Nanobody substitutions against a Bacillaceae lipoyl-binding domain protein

The site on this target, a lipoyl-binding domain-containing protein from Bacillaceae, posed a problem of mixed chemistry. Aromatic and aliphatic side chains lay among acidic residues and polar backbone groups, so a binder covering the nonpolar surface also had to accommodate groups that are costly to remove from water.

Target sequence: MIETIVKSSQSPYYEISREDQMILSPFEGTVSEILMKEKAYFYEWEPILTIRTLAGEIKDVSVPFSGSVVQLLVKAGDKIAINTRLASLQDDLLVTGCD

Starting nanobody (VHH), 126 residues: EVQLVESGGGVVQPGGSLRLSCAASGFTFRLSTMYWYRQAAGIERELIASIAARGITDYVKSVKGRFTISRDNSENTMYLQMNSLRAEDTGLYYCAKGYPAVSVGDEYYGGPPDYWGQGTLVTVSS

Modelled complex:
């Protein structure tokens, strides 16, 4: 197991070696509902938002990791296309490096 | 800085085998969907295989059953085992990392690639 916490006592601020996880829409549709607020914690597979597909179906959008919402980039009613940026997330696995 | 370094390419006869490696750094490998692309001369780069963070794989029809994608999250390395190679498999092979996968309803979608390596050349010639 790999543990990665990057901290320097000579830095003017704490630096964390981590990457925000930008999630993108895999298809066209409309945002139906935002289920999470910024800074909210989410569990693996917990819905973050819902979309209405072109066929009119409402579907949950979730991710295969846990963490917190850094930024919501869409709001209810927004039209979305393939690769529209939906949210920036921070996974909570950075501190331990566990699989 | 994201780095993807392919290796293992070479010259092989038809029917032969090669194993490609992609060493990754500068991102959270265990959370990323990883891809193999190939590019023959004069042709657009084509996706040939993908492997999700949790190991689910997918292949294009032309390589399914002959190529096997795999990953070792402890070594931050992805592999492509290529068997029963054909002349049409000749090309430059790239690994790529994608944006995080998302689940929509019951369906799992890999994110599009955002970084590629420089490629490793595979030549299949008689």
């Amino acid at each position: 197991m790999i543990e990665t916490i990057v901290k320097s006592s000579q830095s003017p601020y704490y630096e964390i070696s981590r990457e925000d996880q930008m999630i993108l829409s895999p298809f066209e549709g409309t945002v139906s509902e935002i289920l999470m607020k910024e800074k909210a914690y989410f569990y693996e597979w917990e819905p973050i938002l819902t979309i209405r597909t072109l066929a009119g179906e409402i579907k949950d959008v979730s991710v295969p990791f846990s963490g917190s919402v850094v930024q919501l980039l869409v709001k209810a009613g927004d039209k979305i296309a393939i690769n529209t940026r939906l949210a920036s997330l921070q996974d909570d696995l950075l501190v331990t490096g566990c699989d | 800085e994201v780095q993807l370094v392919e290796s293992g390419g070479g010259v092989v006869q038809p029917g032969g085998s090669l194993r490609l490696s992609c060493a990754a750094s500068g991102f959270t490998f265990r959370l990323s969907t990883m891809y193999w692309y190939r590019q023959a001369a004069g042709i657009e780069r084509e996706l040939i295989a993908s492997i999700a963070a949790r190991g689910i794989t997918d292949y294009v029809k032309s390589v399914k059953g002959r190529f096997t994608i795999s990953r070792d999250n402890s070594e931050n390395t992805m592999y492509l085992q290529m068997n029963s190679l054909r002349a049409e498999d000749t090309g430059l092979y790239y690994c790529a990392k994608g944006y995080p996968a998302v689940s929509v309803g019951d369906e799992y979608y890999g994110g599009p690639p955002d970084y590629w390596g420089q490629g490793t050349l595979v030549t299949v010639s008689s």

All structures and binding changes here were computed rather than measured, and reflect how a structure prediction model rated each variant's interface. Residues are numbered sequentially along each chain, not by an antibody scheme. Each variant was made from and compared with the parent, meaning the best design up to that point.

Variant 1. Introducing Tyr99 to Gly was predicted to lower binding to the target sharply. In the starting design, this tyrosine in the binder's third complementarity-determining loop (CDR3) lay against target Met22 and Leu24. With glycine, the binder could not be placed reliably on the target. Losing the ring probably uncovered those hydrophobic side chains, and glycine may also have loosened the loop.

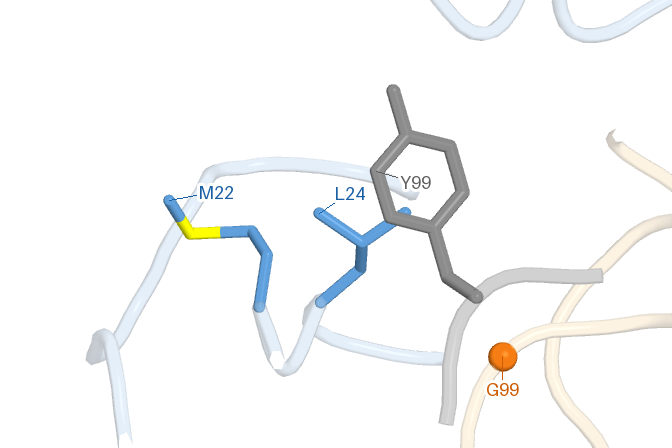
Binder Tyr99 to Gly beside target Met22 and Leu24, with the old side chain in gray, the new residue in orange and target residues in blue. Each close-up shows one of several predicted models, with close polar atoms joined by dashes; a bond that most other predictions lack is treated as absent in the text.

Variant 2. The Tyr99 to Lys variant was modelled as engaging the target much less strongly than the parent did. No dependable complex emerged. Lysine has a long hydrocarbon stem, but it is flexible and ends in a charge, which probably made it a poor substitute for a flat ring over target Met22 and Leu24.

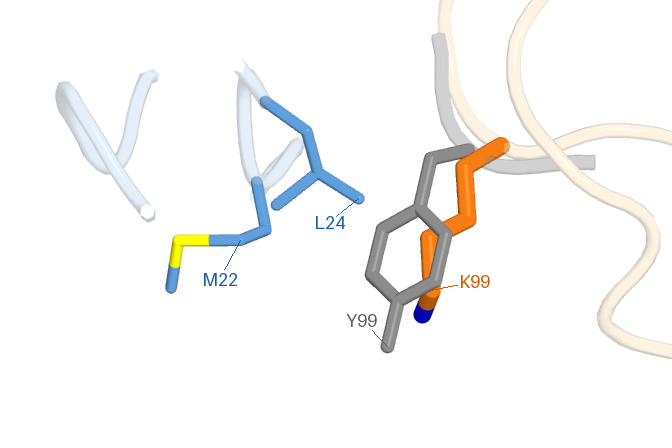
Binder Tyr99 to Lys, with target Met22 and Leu24.

Variant 3. Relative to the parent, Tyr99 to Phe made the nanobody a poorer predicted binder. Phenylalanine still covered target Met22 and Leu24, but the binder shifted and its Pro100 lost contact with target Met22. The penalty was milder than with glycine or lysine, suggesting that the ring did much of the work and the hydroxyl added something, although it had no evident hydrogen-bond partner on the target in this parent.

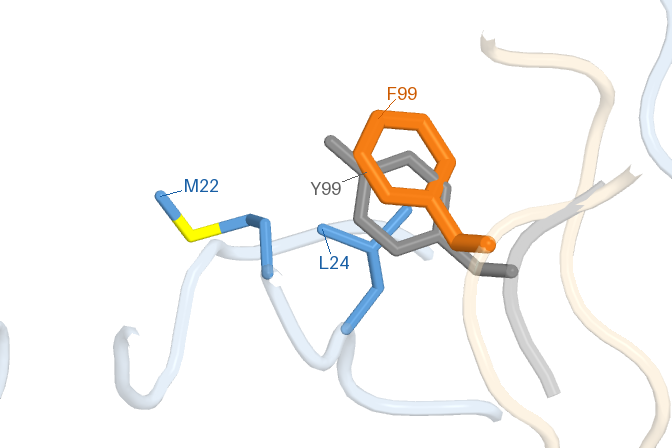
Binder Tyr99 to Phe near target Met22 and Leu24, with the parent laid onto the new pose.

Variant 4. Introducing Val104 to Phe greatly lowered computed binding. In the parent, this CDR3 valine sat among target Pro26, Phe27, Ile51 and Lys59, whereas the variant had no credible docked arrangement. Both side chains are hydrophobic, so the likely difficulty was the size or shape of the ring in a space that suited valine.

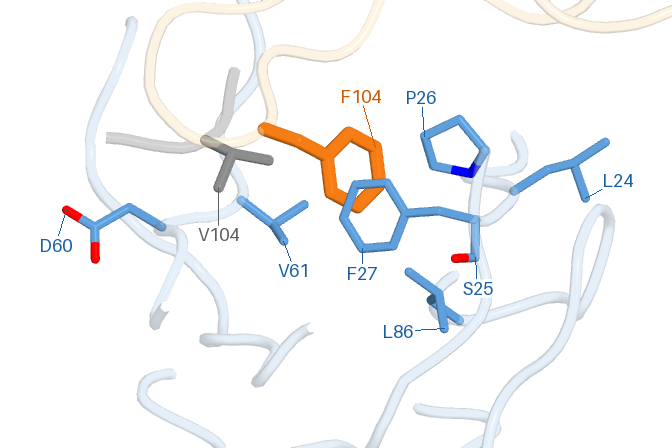
Binder Val104 to Phe, with target residues including Leu24, Pro26, Phe27 and Val61.

Variant 5. The variant combining Ala101 to Met and Tyr109 to Met was predicted to engage the target far less strongly than the parent did. In the parent's CDR3, Ala101 only grazed target Val63 and Pro64, while Tyr109 rested on target Pro26 and Phe27. The variant's placement was uncertain. Crowding at position 101 and loss of ring packing at 109 were both plausible causes, and they could not be separated.

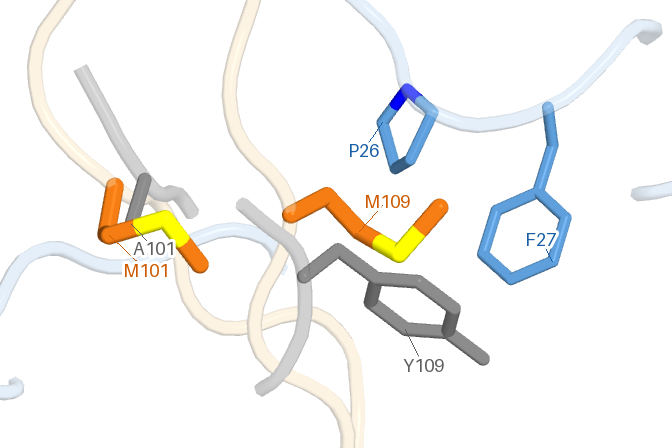
Binder Tyr109 to Met and Ala101 to Met, with target Pro26 and Phe27.

Variant 6. Compared with the parent, Gly105 to Arg gave a much poorer binder in the model. This CDR3 glycine had formed a main-chain hydrogen bond with the backbone of target Asp60. Although arginine can pair with aspartate, the variant found no well-defined position. The close backbone approach may have required glycine's small size or its conformational freedom.

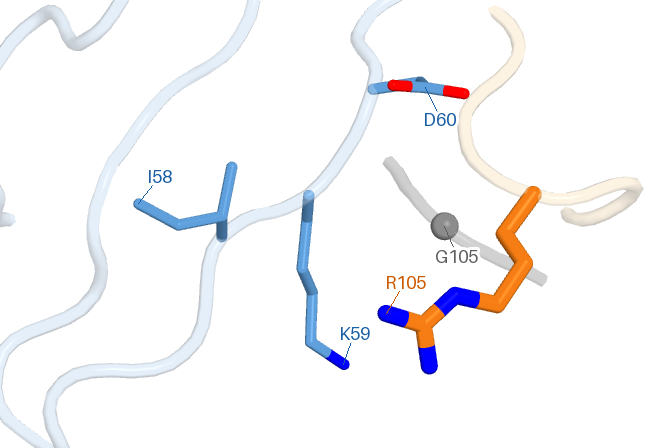
Binder Gly105 to Arg laid onto the parent's pose, beside target Ile58, Lys59 and Asp60.

Variant 7. Introducing Arg30 to Trp together with Lys97 to Tyr caused a large fall in predicted binding. Binder Arg30, in CDR1, had touched target Leu93 and hydrogen-bonded to its backbone, while Lys97, in CDR3, had no consistent target contact. The new complex was too uncertain to interpret. Either the loss of the arginine's interactions or a disturbance at the base of CDR3 could have been responsible.

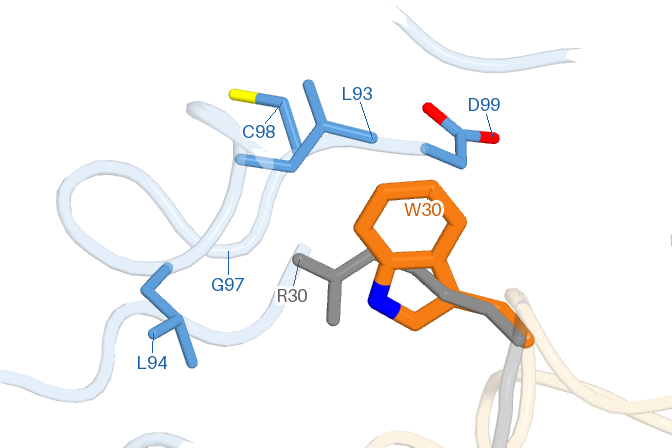
Binder Arg30 to Trp laid onto the parent's pose, near target residues including Leu93 and Leu94.

Variant 8. With Pro100 to Tyr and Ser103 to Gln, the binder was computed to engage the target much more weakly than the parent did. In CDR3, Pro100 had contacted target Gln21 and Met22, and Ser103 had leaned on target Trp45 while pairing backbone to backbone with target Ser62. No reliable binding mode remained. Both substitutions added bulk and one removed proline's backbone restraint, so either might have distorted the loop.

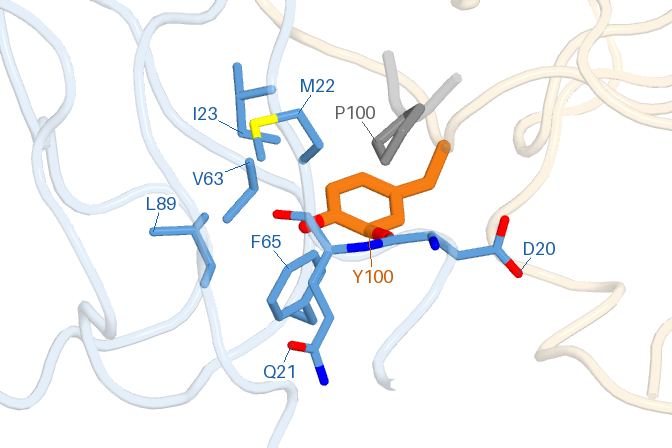
Binder Pro100 to Tyr, with target residues including Gln21, Met22, Ile23 and Phe65.

Variant 9. Relative to the parent, Arg54 to Gly made the nanobody a better predicted binder, and this variant became the parent. The CDR2 arginine had formed a salt bridge with target Glu44, whereas glycine made no lasting contact. The binder shifted, and its Ile56 came to rest on target Trp45. Exposed salt bridges often contribute little in water, and removing this one may have allowed a better hydrophobic fit.

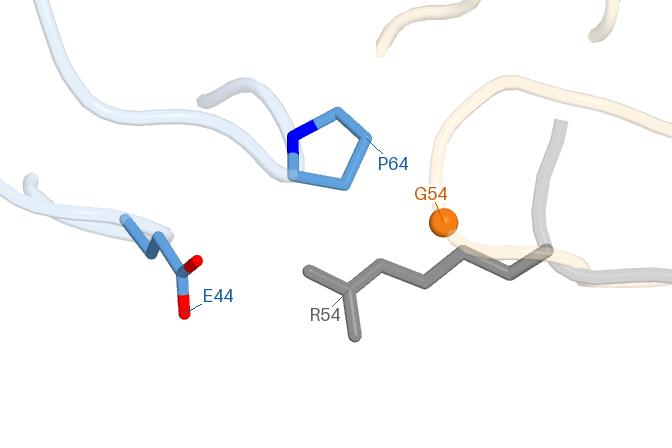
Binder Arg54 to Gly, with target Glu44 and Pro64.

Variant 10. Introducing Ser103 to Val left predicted binding about the same, and the substitution was not carried forward. Valine kept both the contact with target Trp45 and the backbone hydrogen bond to target Ser62. Elsewhere, binder Thr28 gained a hydrogen bond to target Gln21, while binder Ile56 and Val104 lost contact with target Trp45 and Ile51, respectively. An interaction made through the backbone would plausibly tolerate either small side chain.

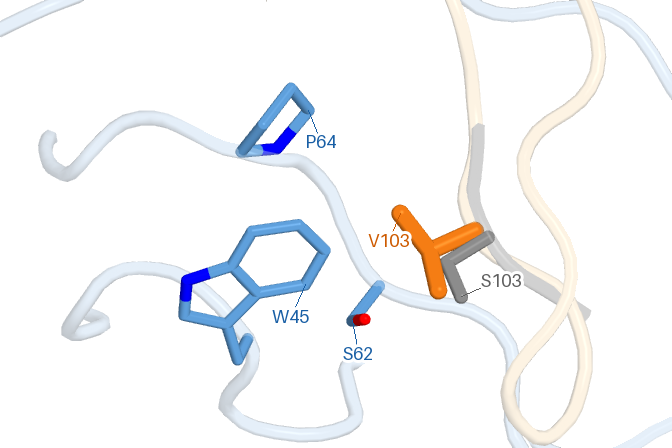
Binder Ser103 to Val, with target Trp45, Ser62 and Pro64.

Variant 11. The Leu31 to Ile variant was modelled as engaging the target more strongly than the parent did, and it replaced that parent. This CDR1 position kept its contacts with target Phe65 and Asp91 and now also reached target Gln21. In addition, binder Arg30 met target Asp91, and binder Pro100 met target Phe65. Isoleucine matches leucine in size but branches nearer the backbone, which may have helped seat the surrounding residues.

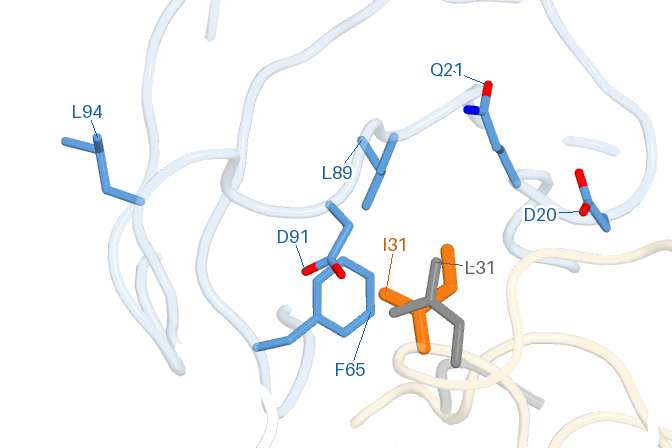
Binder Leu31 to Ile, with target residues including Gln21, Phe65 and Asp91.

Variant 12. Relative to the parent, Ser32 to Ala with Tyr108 to Val produced a better computed binder, and both were carried forward. Position 32, in CDR1, had no persistent target contact before or after. In CDR3, Tyr108 had lain against target Trp45 and Pro64, and valine kept only Trp45. These contacts did not explain the gain, and neither substitution was tested alone.

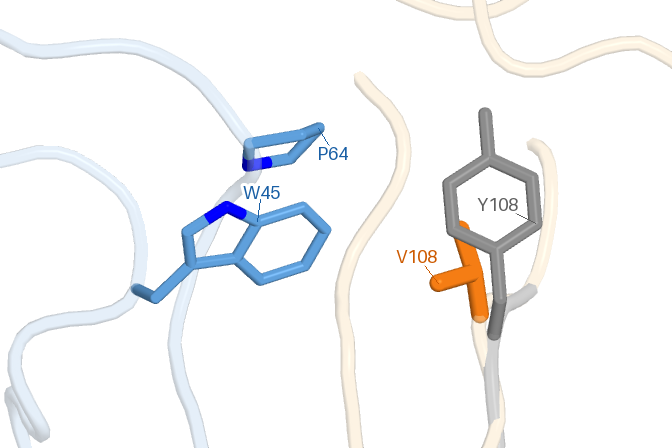
Binder Tyr108 to Val, with target Trp45 and Pro64.

Variant 13. Introducing Arg30 to Gly was predicted to weaken binding severely. In this parent, the arginine formed a salt bridge with target Asp91 and lay along Asp91 and Val95. Glycine kept none of this, and binder Phe27 and Thr28 also lost their packing and hydrogen bonds at target Asp20. New contacts from binder Ile31 and Pro100 to target Gln21 did not compensate. The arginine probably helped hold CDR1 against this acidic region.

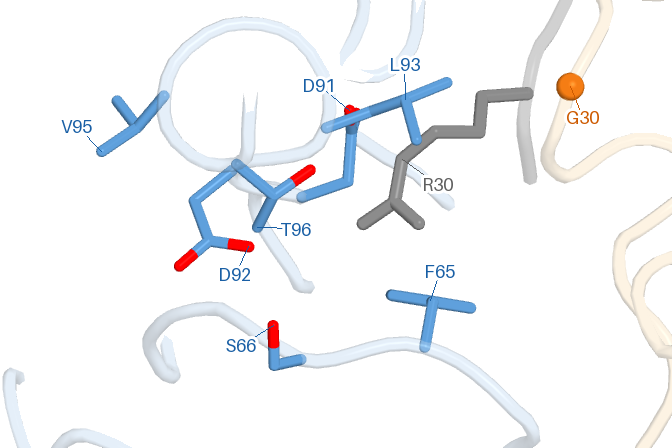
Binder Arg30 to Gly, with target residues including Asp91, Leu93 and Val95.

Variant 14. The Ala101 to Leu variant engaged the target far less strongly than the parent did, according to the prediction. Leucine touched target Pro64, as alanine had, but the binder moved. Its Phe27 and Thr28 came away from target Asp20, while its Arg30 reached target Leu93 and its Ile31 and Pro100 reached target Gln21. The larger side chain appeared to fit only by displacing the rest of the interface.

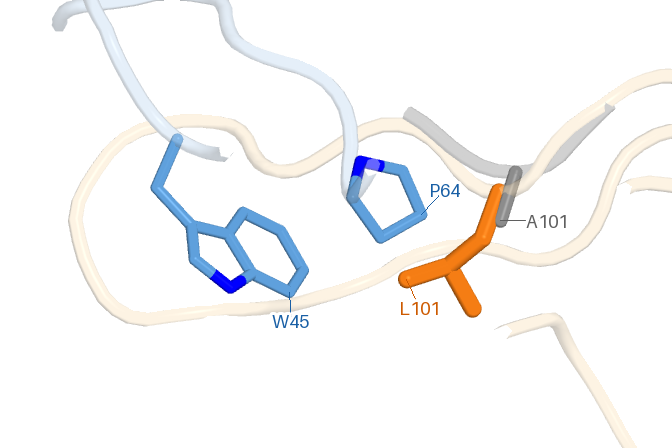
Binder Ala101 to Leu, with target Trp45 and Pro64.

Variant 15. Against the parent, Pro100 to Ile with Val102 to Leu made a much poorer predicted binder. Ile100 kept proline's contact with target Phe65 and added Gln21 and Ile23, while Leu102, also in CDR3, kept target Ile23 but exchanged Pro26 for Val61. The binder shifted, and its Thr28, Arg30 and Ala53 lost packing with target Asp91, Val95 and Phe65, respectively. Together, the larger residues seemed to gain local contact at the expense of CDR1 and CDR2.

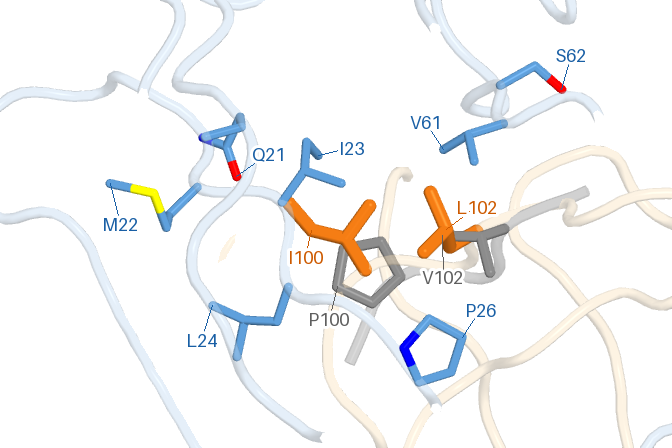
Binder Pro100 to Ile and Val102 to Leu near target Gln21, Ile23, Pro26 and Val61, with the parent laid onto the new pose.

Variant 16. Introducing Ile31 to Val lowered modelled binding. Valine retained target Phe65 and Asp91 and touched Gln21, which isoleucine no longer did in this parent. Binder Thr28 traded its hydrogen bonds with target Asp20 for one to Gln21, binder Phe27 left Asp20, and binder Ala53 reached target Pro64. Since both leucine and valine fared worse than isoleucine, size and branching together probably positioned CDR1.

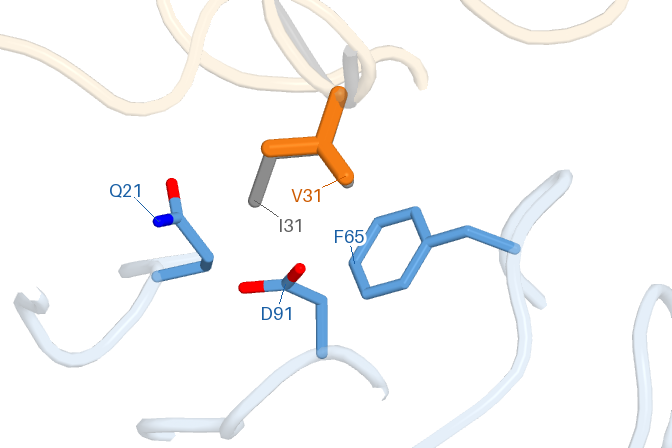
Binder Ile31 to Val near target Gln21, Phe65 and Asp91, with the parent laid onto the new pose.

Variant 17. The variant carrying Tyr99 to Gly and Val104 to Tyr was predicted to engage the target far less strongly than the parent did. Glycine lost the tyrosine's packing with target Glu19, Met22 and Leu24 and its hydrogen bond to Glu19. Tyr104 kept valine's partners, added target Val61 and hydrogen-bonded to the backbone of target Leu24. The binder shifted, gaining contacts at target Gln21 and Val63 but losing those at Asp20. Variants 1 and 4 suggested that either substitution could have contributed.

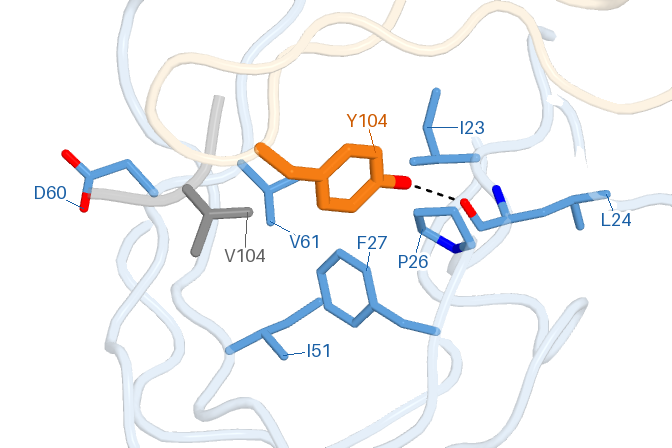
Binder Val104 to Tyr, with target residues including Leu24, Pro26, Phe27, Ile51 and Val61.

The best design overall was variant 12, which carried Leu31 to Ile, Ser32 to Ala, Arg54 to Gly and Tyr108 to Val. Its predicted binding was far better than that of the starting design, and its interface was modelled with confidence.

Final sequence: EVQLVESGGGVVQPGGSLRLSCAASGFTFRIATMYWYRQAAGIERELIASIAAGGITDYVKSVKGRFTISRDNSENTMYLQMNSLRAEDTGLYYCAKGYPAVSVGDEVYGGPPDYWGQGTLVTVSS

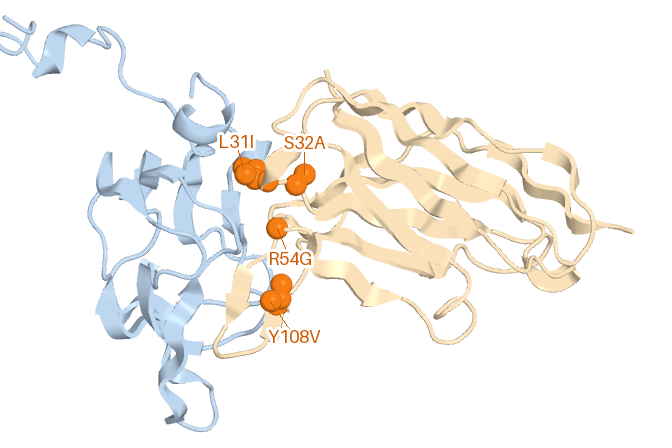
The whole final complex, with the target in pale blue, the binder in pale orange and side chains that differ from the start as orange spheres.

The predictions favored a binder whose CDR3 laid closely fitted side chains over the target's hydrophobic surface. Binder Tyr99 covered target Met22 and Leu24 and hydrogen-bonded to Glu19, and every replacement tried there fared worse. Binder Val102, Val104 and Tyr109 gathered around target Pro26, while compact Pro100 and Ala101 met target Phe65 and Pro64. Backbone hydrogen bonds to target Ser62 and Asp60 came from binder position 103, which accepted serine or valine, and position 105, where glycine was favored over arginine.

In CDR1, the predictions favored arginine at 30 against target Asp91, isoleucine at 31 against target Phe65, and an orientation that kept binder Phe27 and Thr28 on target Asp20. In CDR2, they preferred glycine to a salt-bridging arginine at 54, with binder Ile56 on target Trp45. Binder Ala32 and Val108 were supported only as a pair. The changes to avoid were stripping the side chain from binder position 30 or 99 and adding bulk at 101, 104 or 105. Extra local contacts were a poor trade when they came with the loss of contacts made by CDR1.